User: How can a binder grip a mostly helical surface where hydrophobic side chains lie among many acidic ones? It has to cover the greasy part without stranding charges away from water. The target is a HEPN domain-containing protein from Clostridia, and the binder is a 63-residue minibinder.

Target: MSLHRYAIKLNETTASAAVLKCLRLCFPNQSLSQLRTIVQTHSYLYCSDQEKDSADGLQILARLLEHLDRAHLEAELWEEWRGTPSAPWQGRPICREALVQAIQRMRDIYREVLYDTEREVEGVISPEAAADIEKEVSECFP

Starting binder: MKEEERDRIERFIEKHFSDDDVEYFYKNIEGRNSFESFLRYLKSNGDDKRYFKFMAYVRKIER

Predicted starting complex, target first:
């Protein structure tokens, strides 16, 4: 049950071909019709549940931000909370730095676990393994 | 997933996870989706380090 989330929506509501192409790269399992509706209704593109699925959700938000930047698309960033699952969401827009800090904290956790697991399994961290780990981290949390 | 890879992953779980985690895993091992069930279990507990630890090891075995 989600009580805390980060969310992103586009500033623009025009579902141009360029916008839909960008969003299809981010969300290949959503139809063009679904994506068009999300954009046109100024709805959240994605909500990252911080209570139960923050690791995967923050990865998605990080990749989404990267794709939006590359496409030169402006976005609104939100943080929302509620006291119970039946309560309405309360929230506010947040600055980019606030979301980036949350993403960075998760990236640091992932990096730490990758190095710890490598050490536990192999007994040593080779330069090759370290390079592979850093590549994996930057791909998951750009 | 190859049987050898599955055995290695099972041994990793036994060696590096808590008794409660191991018990959950073996309660669900009879299904063909036992590792997927374990992933959902790890996610639902809100412990990002344990979730990442399992993913990191699976990533290594599959390489």
């Amino acid at each position: 049950m989600s009580l805390h989330r980060y969310a992103i929506k586009l500033n623009e509501t025009t579902a141009s071909a360029a916008v839909l192409k960008c969003l299809r790269l981010c969300f290949p399992n959503q139809s063009l019709s679904q994506l068009r509706t999300i954009v046109q209704t100024h709805s959240y593109l994605y909500c990252s549940d911080q209570e139960k699925d923050s690791a995967d959700g923050l990865q998605i938000l990080a990749r989404l931000l990267e794709h939006l930047d590359r496409a030169h698309l402006e976005a609104e960033l939100w943080e929302e909370w509620r006291g119970t699952p039946s309560a309405p969401w309360q929230g506010r827009p947040i600055c980019r730095e606030a979301l980036v800090q949350a993403i960075q904290r998760m990236r640091d956790i992932y990096r730490e676990v990758l190095y710890d697991t490598e050490r536990e399994v192999e007994g040593v961290i080779s330069p090759e393994a370290a390079a592979d780990i850093e590549k994996e981290v930057s791909e998951c949390f750009p | 997933m190859k049987e050898e890879e599955r055995d290695r992953i099972e041994r990793f779980i036994e060696k590096h996870f808590s008794d409660d985690d191991v018990e959950y895993f073996y309660k669900n091992i009879e299904g063909r989706n036992s590792f997927e069930s374990f992933l959902r279990y790890l996610k639902s507990n809100g412990d990002d380090k344990r979730y990442f630890k399992f993913m990191a090891y699976v990533r290594k075995i599959e390489r």

Expert: In general, it takes nonpolar side chains of the right shape, with polar partners for nearby carboxylates. All the structures and outcomes here are computed predictions, not laboratory measurements.

User: Take the swap F52L. In the binder's fourth helix, Phe52 rests against the target's Ala55, Met106, Ile109, Tyr110, Val113 and Phe141.

Expert: It is predicted to diminish binding sharply, and no reliable bound arrangement emerges. In this setting, leucine probably fills the hydrophobic patch less well than the ring does.

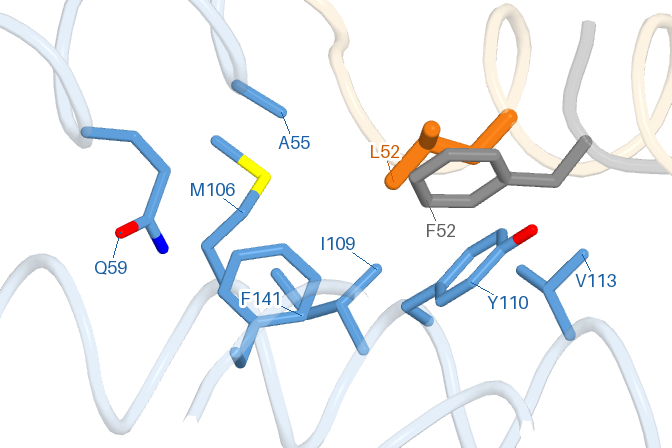
F52L by target Met106, Tyr110, Val113 and Phe141, with the old side chain gray, the new one orange and target residues blue. Each close-up shows one of several predicted models, with close polar atoms joined by dashes; only those that persist from model to model count as bonds in the text.

User: What about F52S, against the same patch?

Expert: That is expected to hurt badly, leaving the binder's placement uncertain. Small, polar serine likely offers the patch little to pack against.

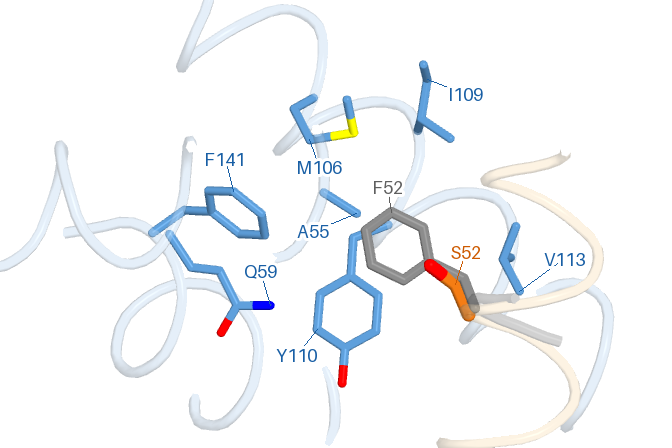
F52S laid onto the earlier pose, near target Met106, Tyr110 and Val113.

User: Binder Ala56 touches target Thr117. How does A56P fare?

Expert: Predicted binding diminishes, with no dependable pose. Proline lacks a backbone amide hydrogen and may distort the fourth helix.

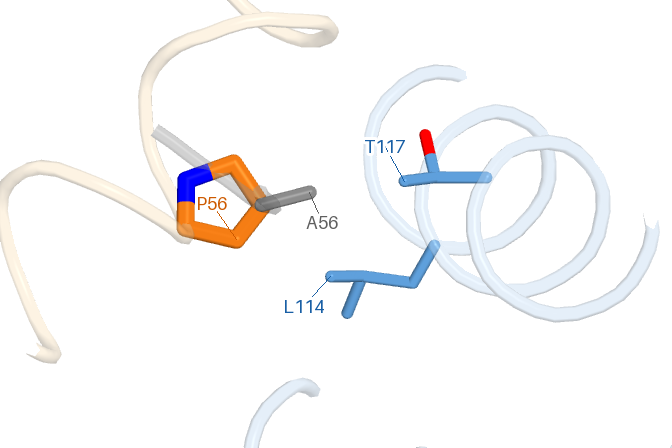
A56P laid onto the earlier pose, near target Leu114 and Thr117.

User: And R59Y? Binder Arg59 lies against target Glu136 in a salt bridge.

Expert: The swap is expected to hurt. Tyrosine's contacts are unclear, but losing the positive charge beside a carboxylate is a plausible cause.

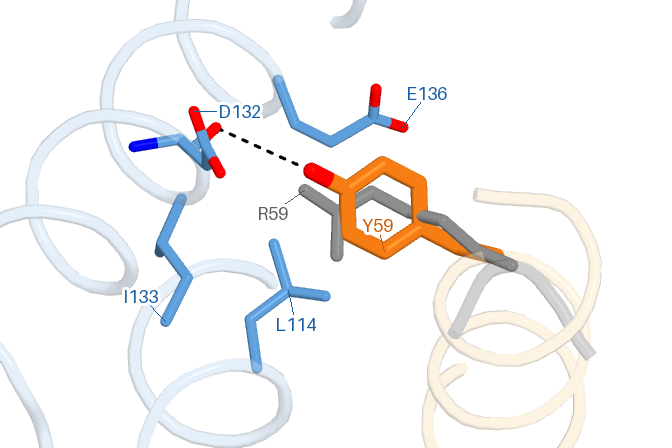
R59Y near target Asp132, Ile133 and Glu136.

User: Y57F removes the hydroxyl from binder Tyr57, which leans on target Val121. What follows?

Expert: It is predicted to diminish binding, and the complex is poorly defined. The old contact doesn't explain this, since phenylalanine keeps the ring.

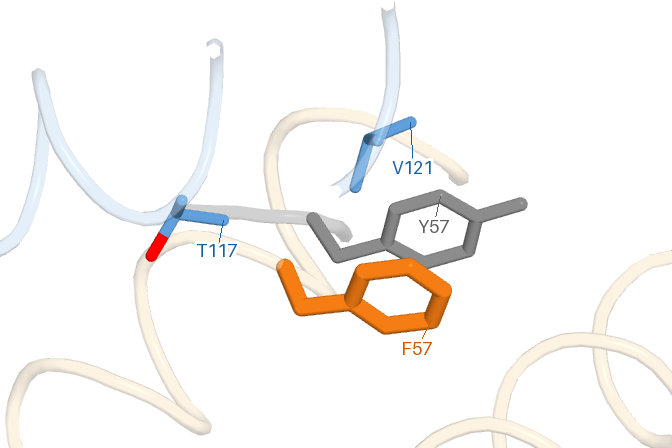
Y57F near target Thr117 and Val121.

User: Consider S44R, Y57Q and R59E together. Binder Ser44 grazes target Lys52, while Tyr57 and Arg59 meet the target's Val121 and Glu136.

Expert: The combination is expected to hurt and gives no trustworthy pose. Glutamate may repel target Glu136, and glutamine gives up ring packing, but no single swap can be blamed.

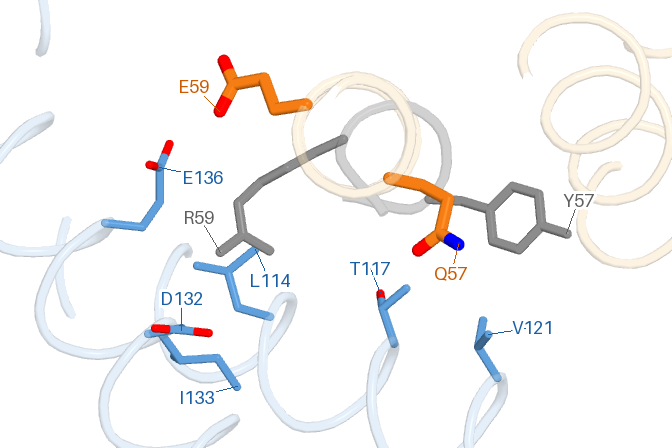
R59E and Y57Q near target Thr117, Val121 and Glu136.

User: What of K43Y, F52W and K60Y? Binder Lys43 pairs with target Asp56, Phe52 covers the hydrophobic patch, and Lys60 touches target Val121 while pairing with Glu118 and Glu122.

Expert: These swaps are predicted to diminish binding, with no settled placement. Lost salt bridges or tryptophan's bulk could be responsible.

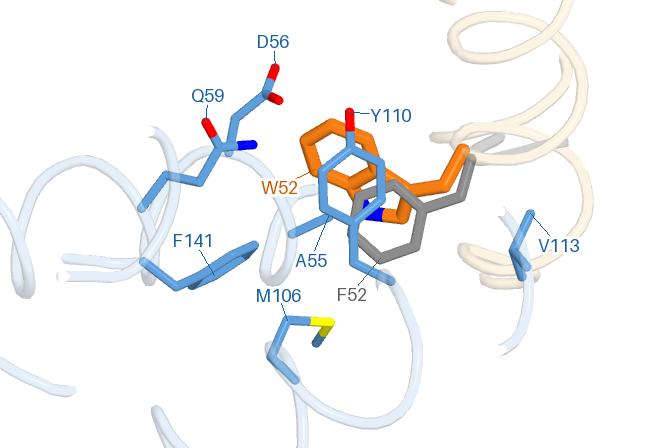
F52W laid onto the earlier pose, near target Ala55, Met106 and Tyr110.

User: Suppose K49Y accompanies F52L. Beside Phe52's patch, binder Lys49 lies across target Ile109 and Val113 and pairs with Glu112.

Expert: The pair is expected to hurt severely, and its contacts can't be trusted. F52L alone fares similarly, so this says little about tyrosine.

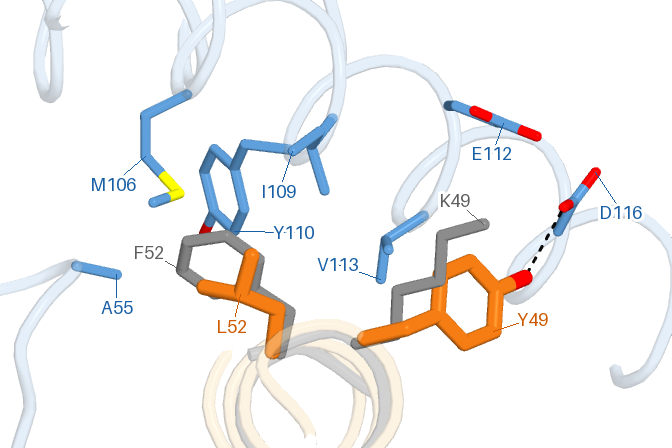
F52L and K49Y near target Ile109, Glu112 and Val113.

User: How about K49S, Y51F and F52R? Besides the contacts of binder Lys49 and Phe52, this involves Tyr51, which touches target Ala55 and hydrogen-bonds to Asp56.

Expert: Predicted binding diminishes steeply, without a credible pose. The design removes a salt bridge and a hydrogen bond and points a charge toward the hydrophobic patch, any of which may matter. The starting binder is still the current lead.

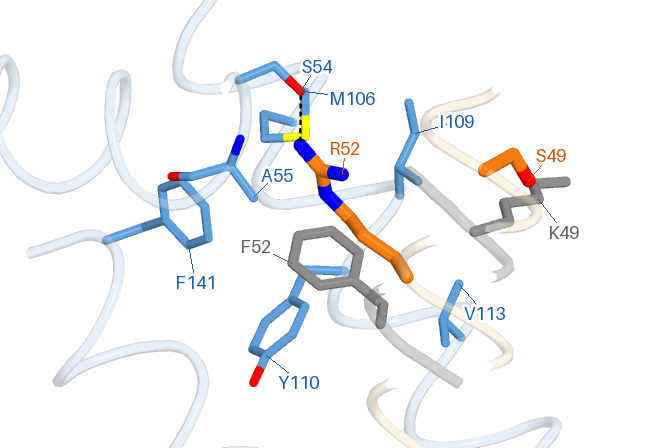
F52R and K49S near target Met106, Ile109 and Val113.

User: Another design combines R32E, F52L and K53Y. Binder Arg32 is in a loop with no lasting target contact, Phe52 covers the patch, and Lys53 pairs with target Glu120.

Expert: Together they are predicted to boost binding, and this becomes the current lead. The binder shifts, setting Leu52 against target Tyr110 and Val113, and Tyr53 against target Val113, Asp116 and Thr117. Binder Phe12 and Lys15 now engage target Glu120, and binder Ser44 hydrogen-bonds to the backbone of target Met1. Some contacts go, including binder Lys43's salt bridge to target Asp56.

The new ring may compensate for the smaller leucine, though no design isolates it. A swap that is unfavorable alone can belong to a favorable combination.

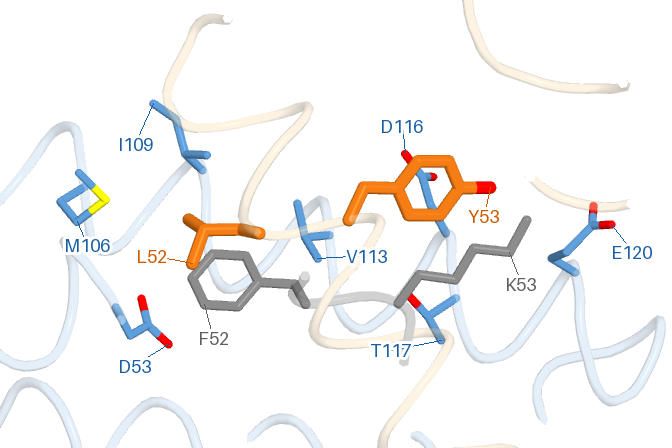
F52L and K53Y near target Val113, Asp116, Thr117 and Glu120.

User: On that lead, what does S44A do, given binder Ser44's hydrogen bond to target Met1?

Expert: Predicted binding is essentially unchanged, so the swap isn't kept. Alanine only brushes Met1, suggesting that the hydrogen bond adds little.

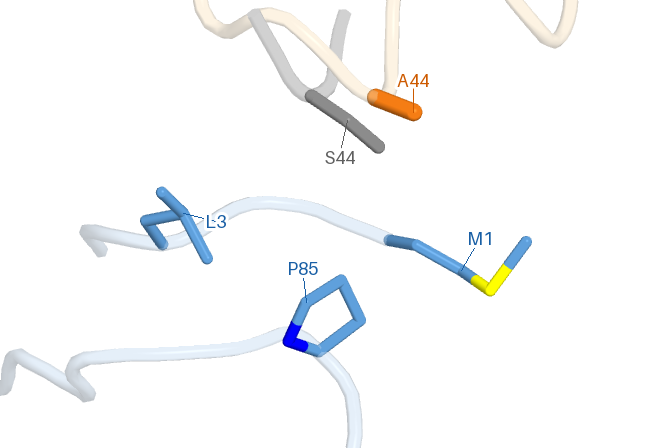
S44A near target Met1, Leu3 and Pro85.

User: And A56S, where binder Ala56 sits against target Thr117?

Expert: This is expected to help and joins the current lead. Serine keeps the packing and adds a hydrogen bond to Thr117, a likely benefit for little extra bulk. Elsewhere, binder Lys15 settles against target Glu120, while binder Leu52 loses touch with target Tyr110.

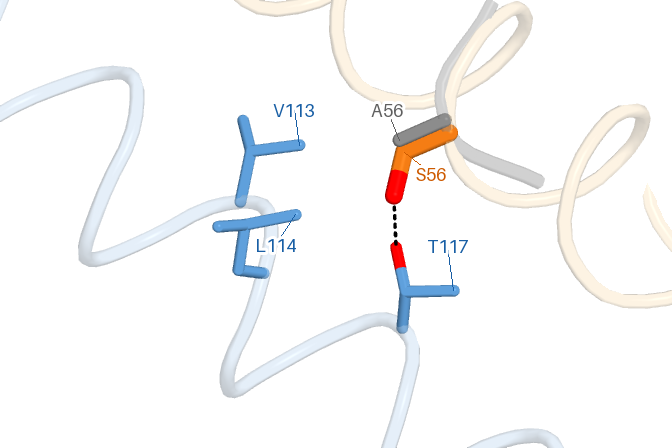
A56S near target Val113, Leu114 and Thr117.

User: What about Y53I with R59K? Binder Tyr53 covers target Val113, Asp116 and Thr117, and in this lead binder Arg59 pairs with target Asp53.

Expert: They are predicted to diminish binding greatly, leaving no clear pose. Isoleucine may not span the ring's footprint, and lysine may lack arginine's reach, but the effects can't be separated.

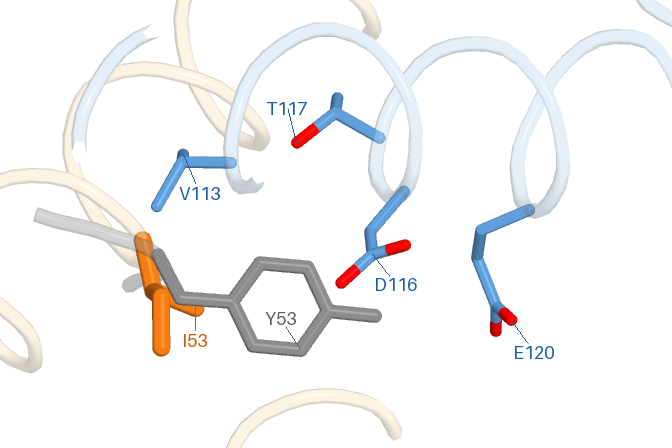
Y53I near target Val113, Asp116 and Thr117.

User: Binder Met55, in the fourth helix, has no consistent target contact. What happens with M55K?

Expert: The swap is predicted to boost binding and is carried forward. Binder Lys55 forms a salt bridge with target Asp56, and binder Lys43 trades hydrogen bonds to the target's backbone for salt bridges with its Asp53 and Asp56. Extra positive charge seems to suit this acidic edge.

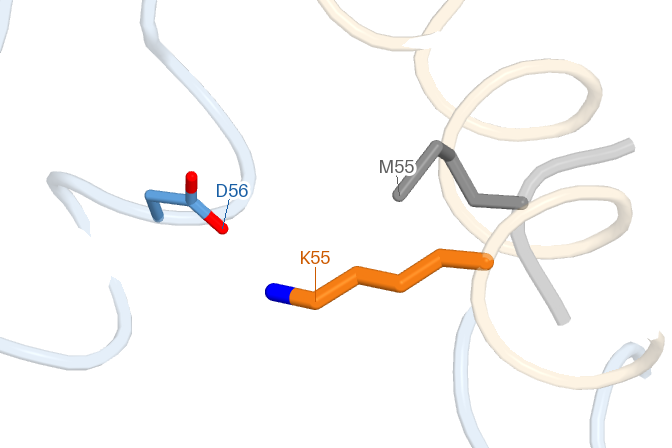
M55K near target Asp56.

User: Consider Y51W with Y53W. Binder Tyr51 touches target Ala55 and hydrogen-bonds to Asp56, while binder Tyr53 lies over target Val113, Asp116 and Thr117.

Expert: The larger rings are expected to hurt. Trp53 keeps the same partners, but Trp51 moves to target Asp53 and Ser54 without the hydrogen bond. Binder Lys43 loses its salt bridges, although Lys49 gains one to target Asp116. Disruption of the acidic edge is a possible cause, but neither swap is seen alone.

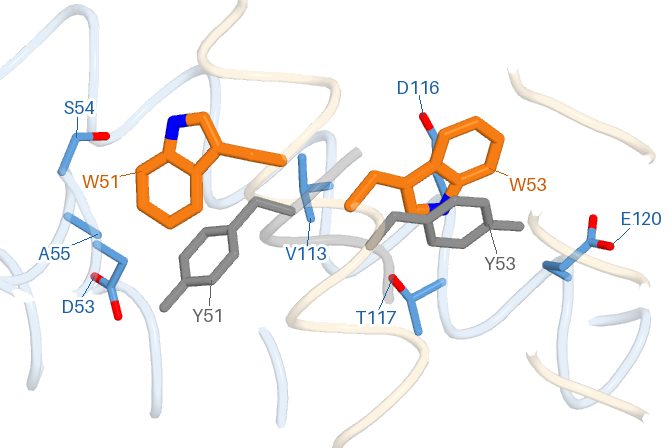
Y51W and Y53W near target Asp53, Ser54, Val113 and Asp116.

User: How does F38L fare? Phe38, in the binder's third helix, makes no sustained contact with the target.

Expert: It is predicted to diminish binding. Leucine makes no sustained contact either, so the interface offers no explanation. The binder's own packing might suffer.

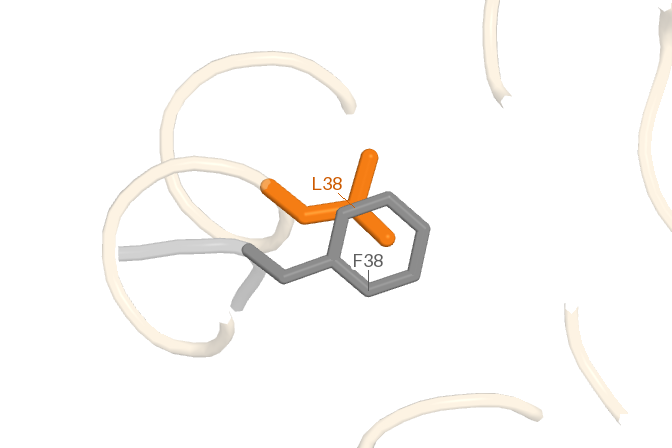
F38L, with no target residue close enough to draw.

User: Take K49H, L52R and S56L. In the current lead, Lys49 meets target Ile109 and Glu112, Leu52 touches target Ala55, Tyr110 and Val113, and Ser56 hydrogen-bonds to target Thr117.

Expert: This set is expected to hurt a great deal, and the binder can't be placed reliably. Arginine may be costly to bury, histidine may weaken the pairing with Glu112, and leucine may crowd Thr117.

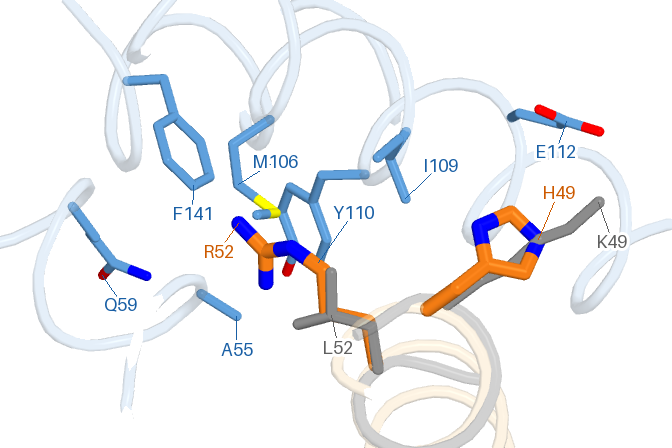
L52R and K49H laid onto the earlier pose, near target Ile109, Tyr110 and Glu112.

User: And D20K with K49Y? Asp20, in the binder's second helix, has no stable target contact, while binder Lys49 rests on target Ile109 and pairs with Glu112.

Expert: The pair is expected to help, making this design the current lead. Binder Tyr49 lies across target Ile109, Glu112 and Val113 and hydrogen-bonds to Asp116, though binder Lys60 lets go of target Glu122. Tyrosine plausibly suits the border between greasy and acidic surface. Binder Lys20 has no stable contact, but its charge could contribute from a distance, so the credit can't be assigned.

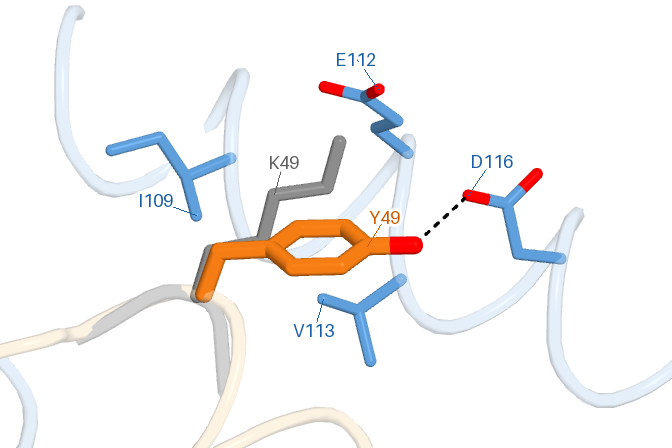
K49Y near target Ile109, Glu112, Val113 and Asp116.

User: Which design comes out best overall?

Expert: That last one, carrying D20K, R32E, K49Y, F52L, K53Y, M55K and A56S. Together these are predicted to boost binding greatly over the start, with a confidently modelled interface.

Final binder: MKEEERDRIERFIEKHFSDKDVEYFYKNIEGENSFESFLRYLKSNGDDYRYLYFKSYVRKIER

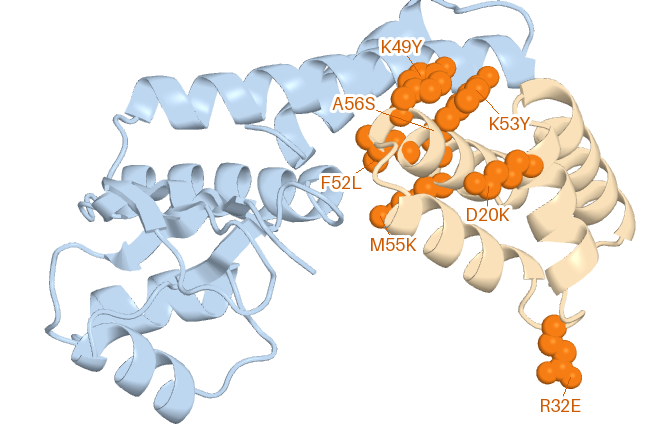
The whole final complex, with the target pale blue, the binder pale orange and side chains that differ from the start as orange spheres.

User: So what does this target want from a binder?

Expert: The predictions favor a helix that lays Tyr49, Leu52 and Tyr53 around target Val113, with leucine favored only in designs that also have Tyr53. They favor a small hydrogen-bonding Ser56 against target Thr117, Tyr51 at target Asp56 and Tyr57 at target Val121.

Around that center they favor positive charges: binder Lys43 and Lys55 toward target Asp56, Arg59 toward target Glu136, Lys60 toward target Glu118 and Lys15 toward target Glu120, which binder Phe12 and His16 also touch.

In the binder, they disfavor serine at 52, proline at 56, phenylalanine at 57, tyrosine at 59 and leucine at 38. Arginine at 52, isoleucine at 53 and tryptophans at 51 to 53 also look best avoided, though that evidence comes only from combined swaps.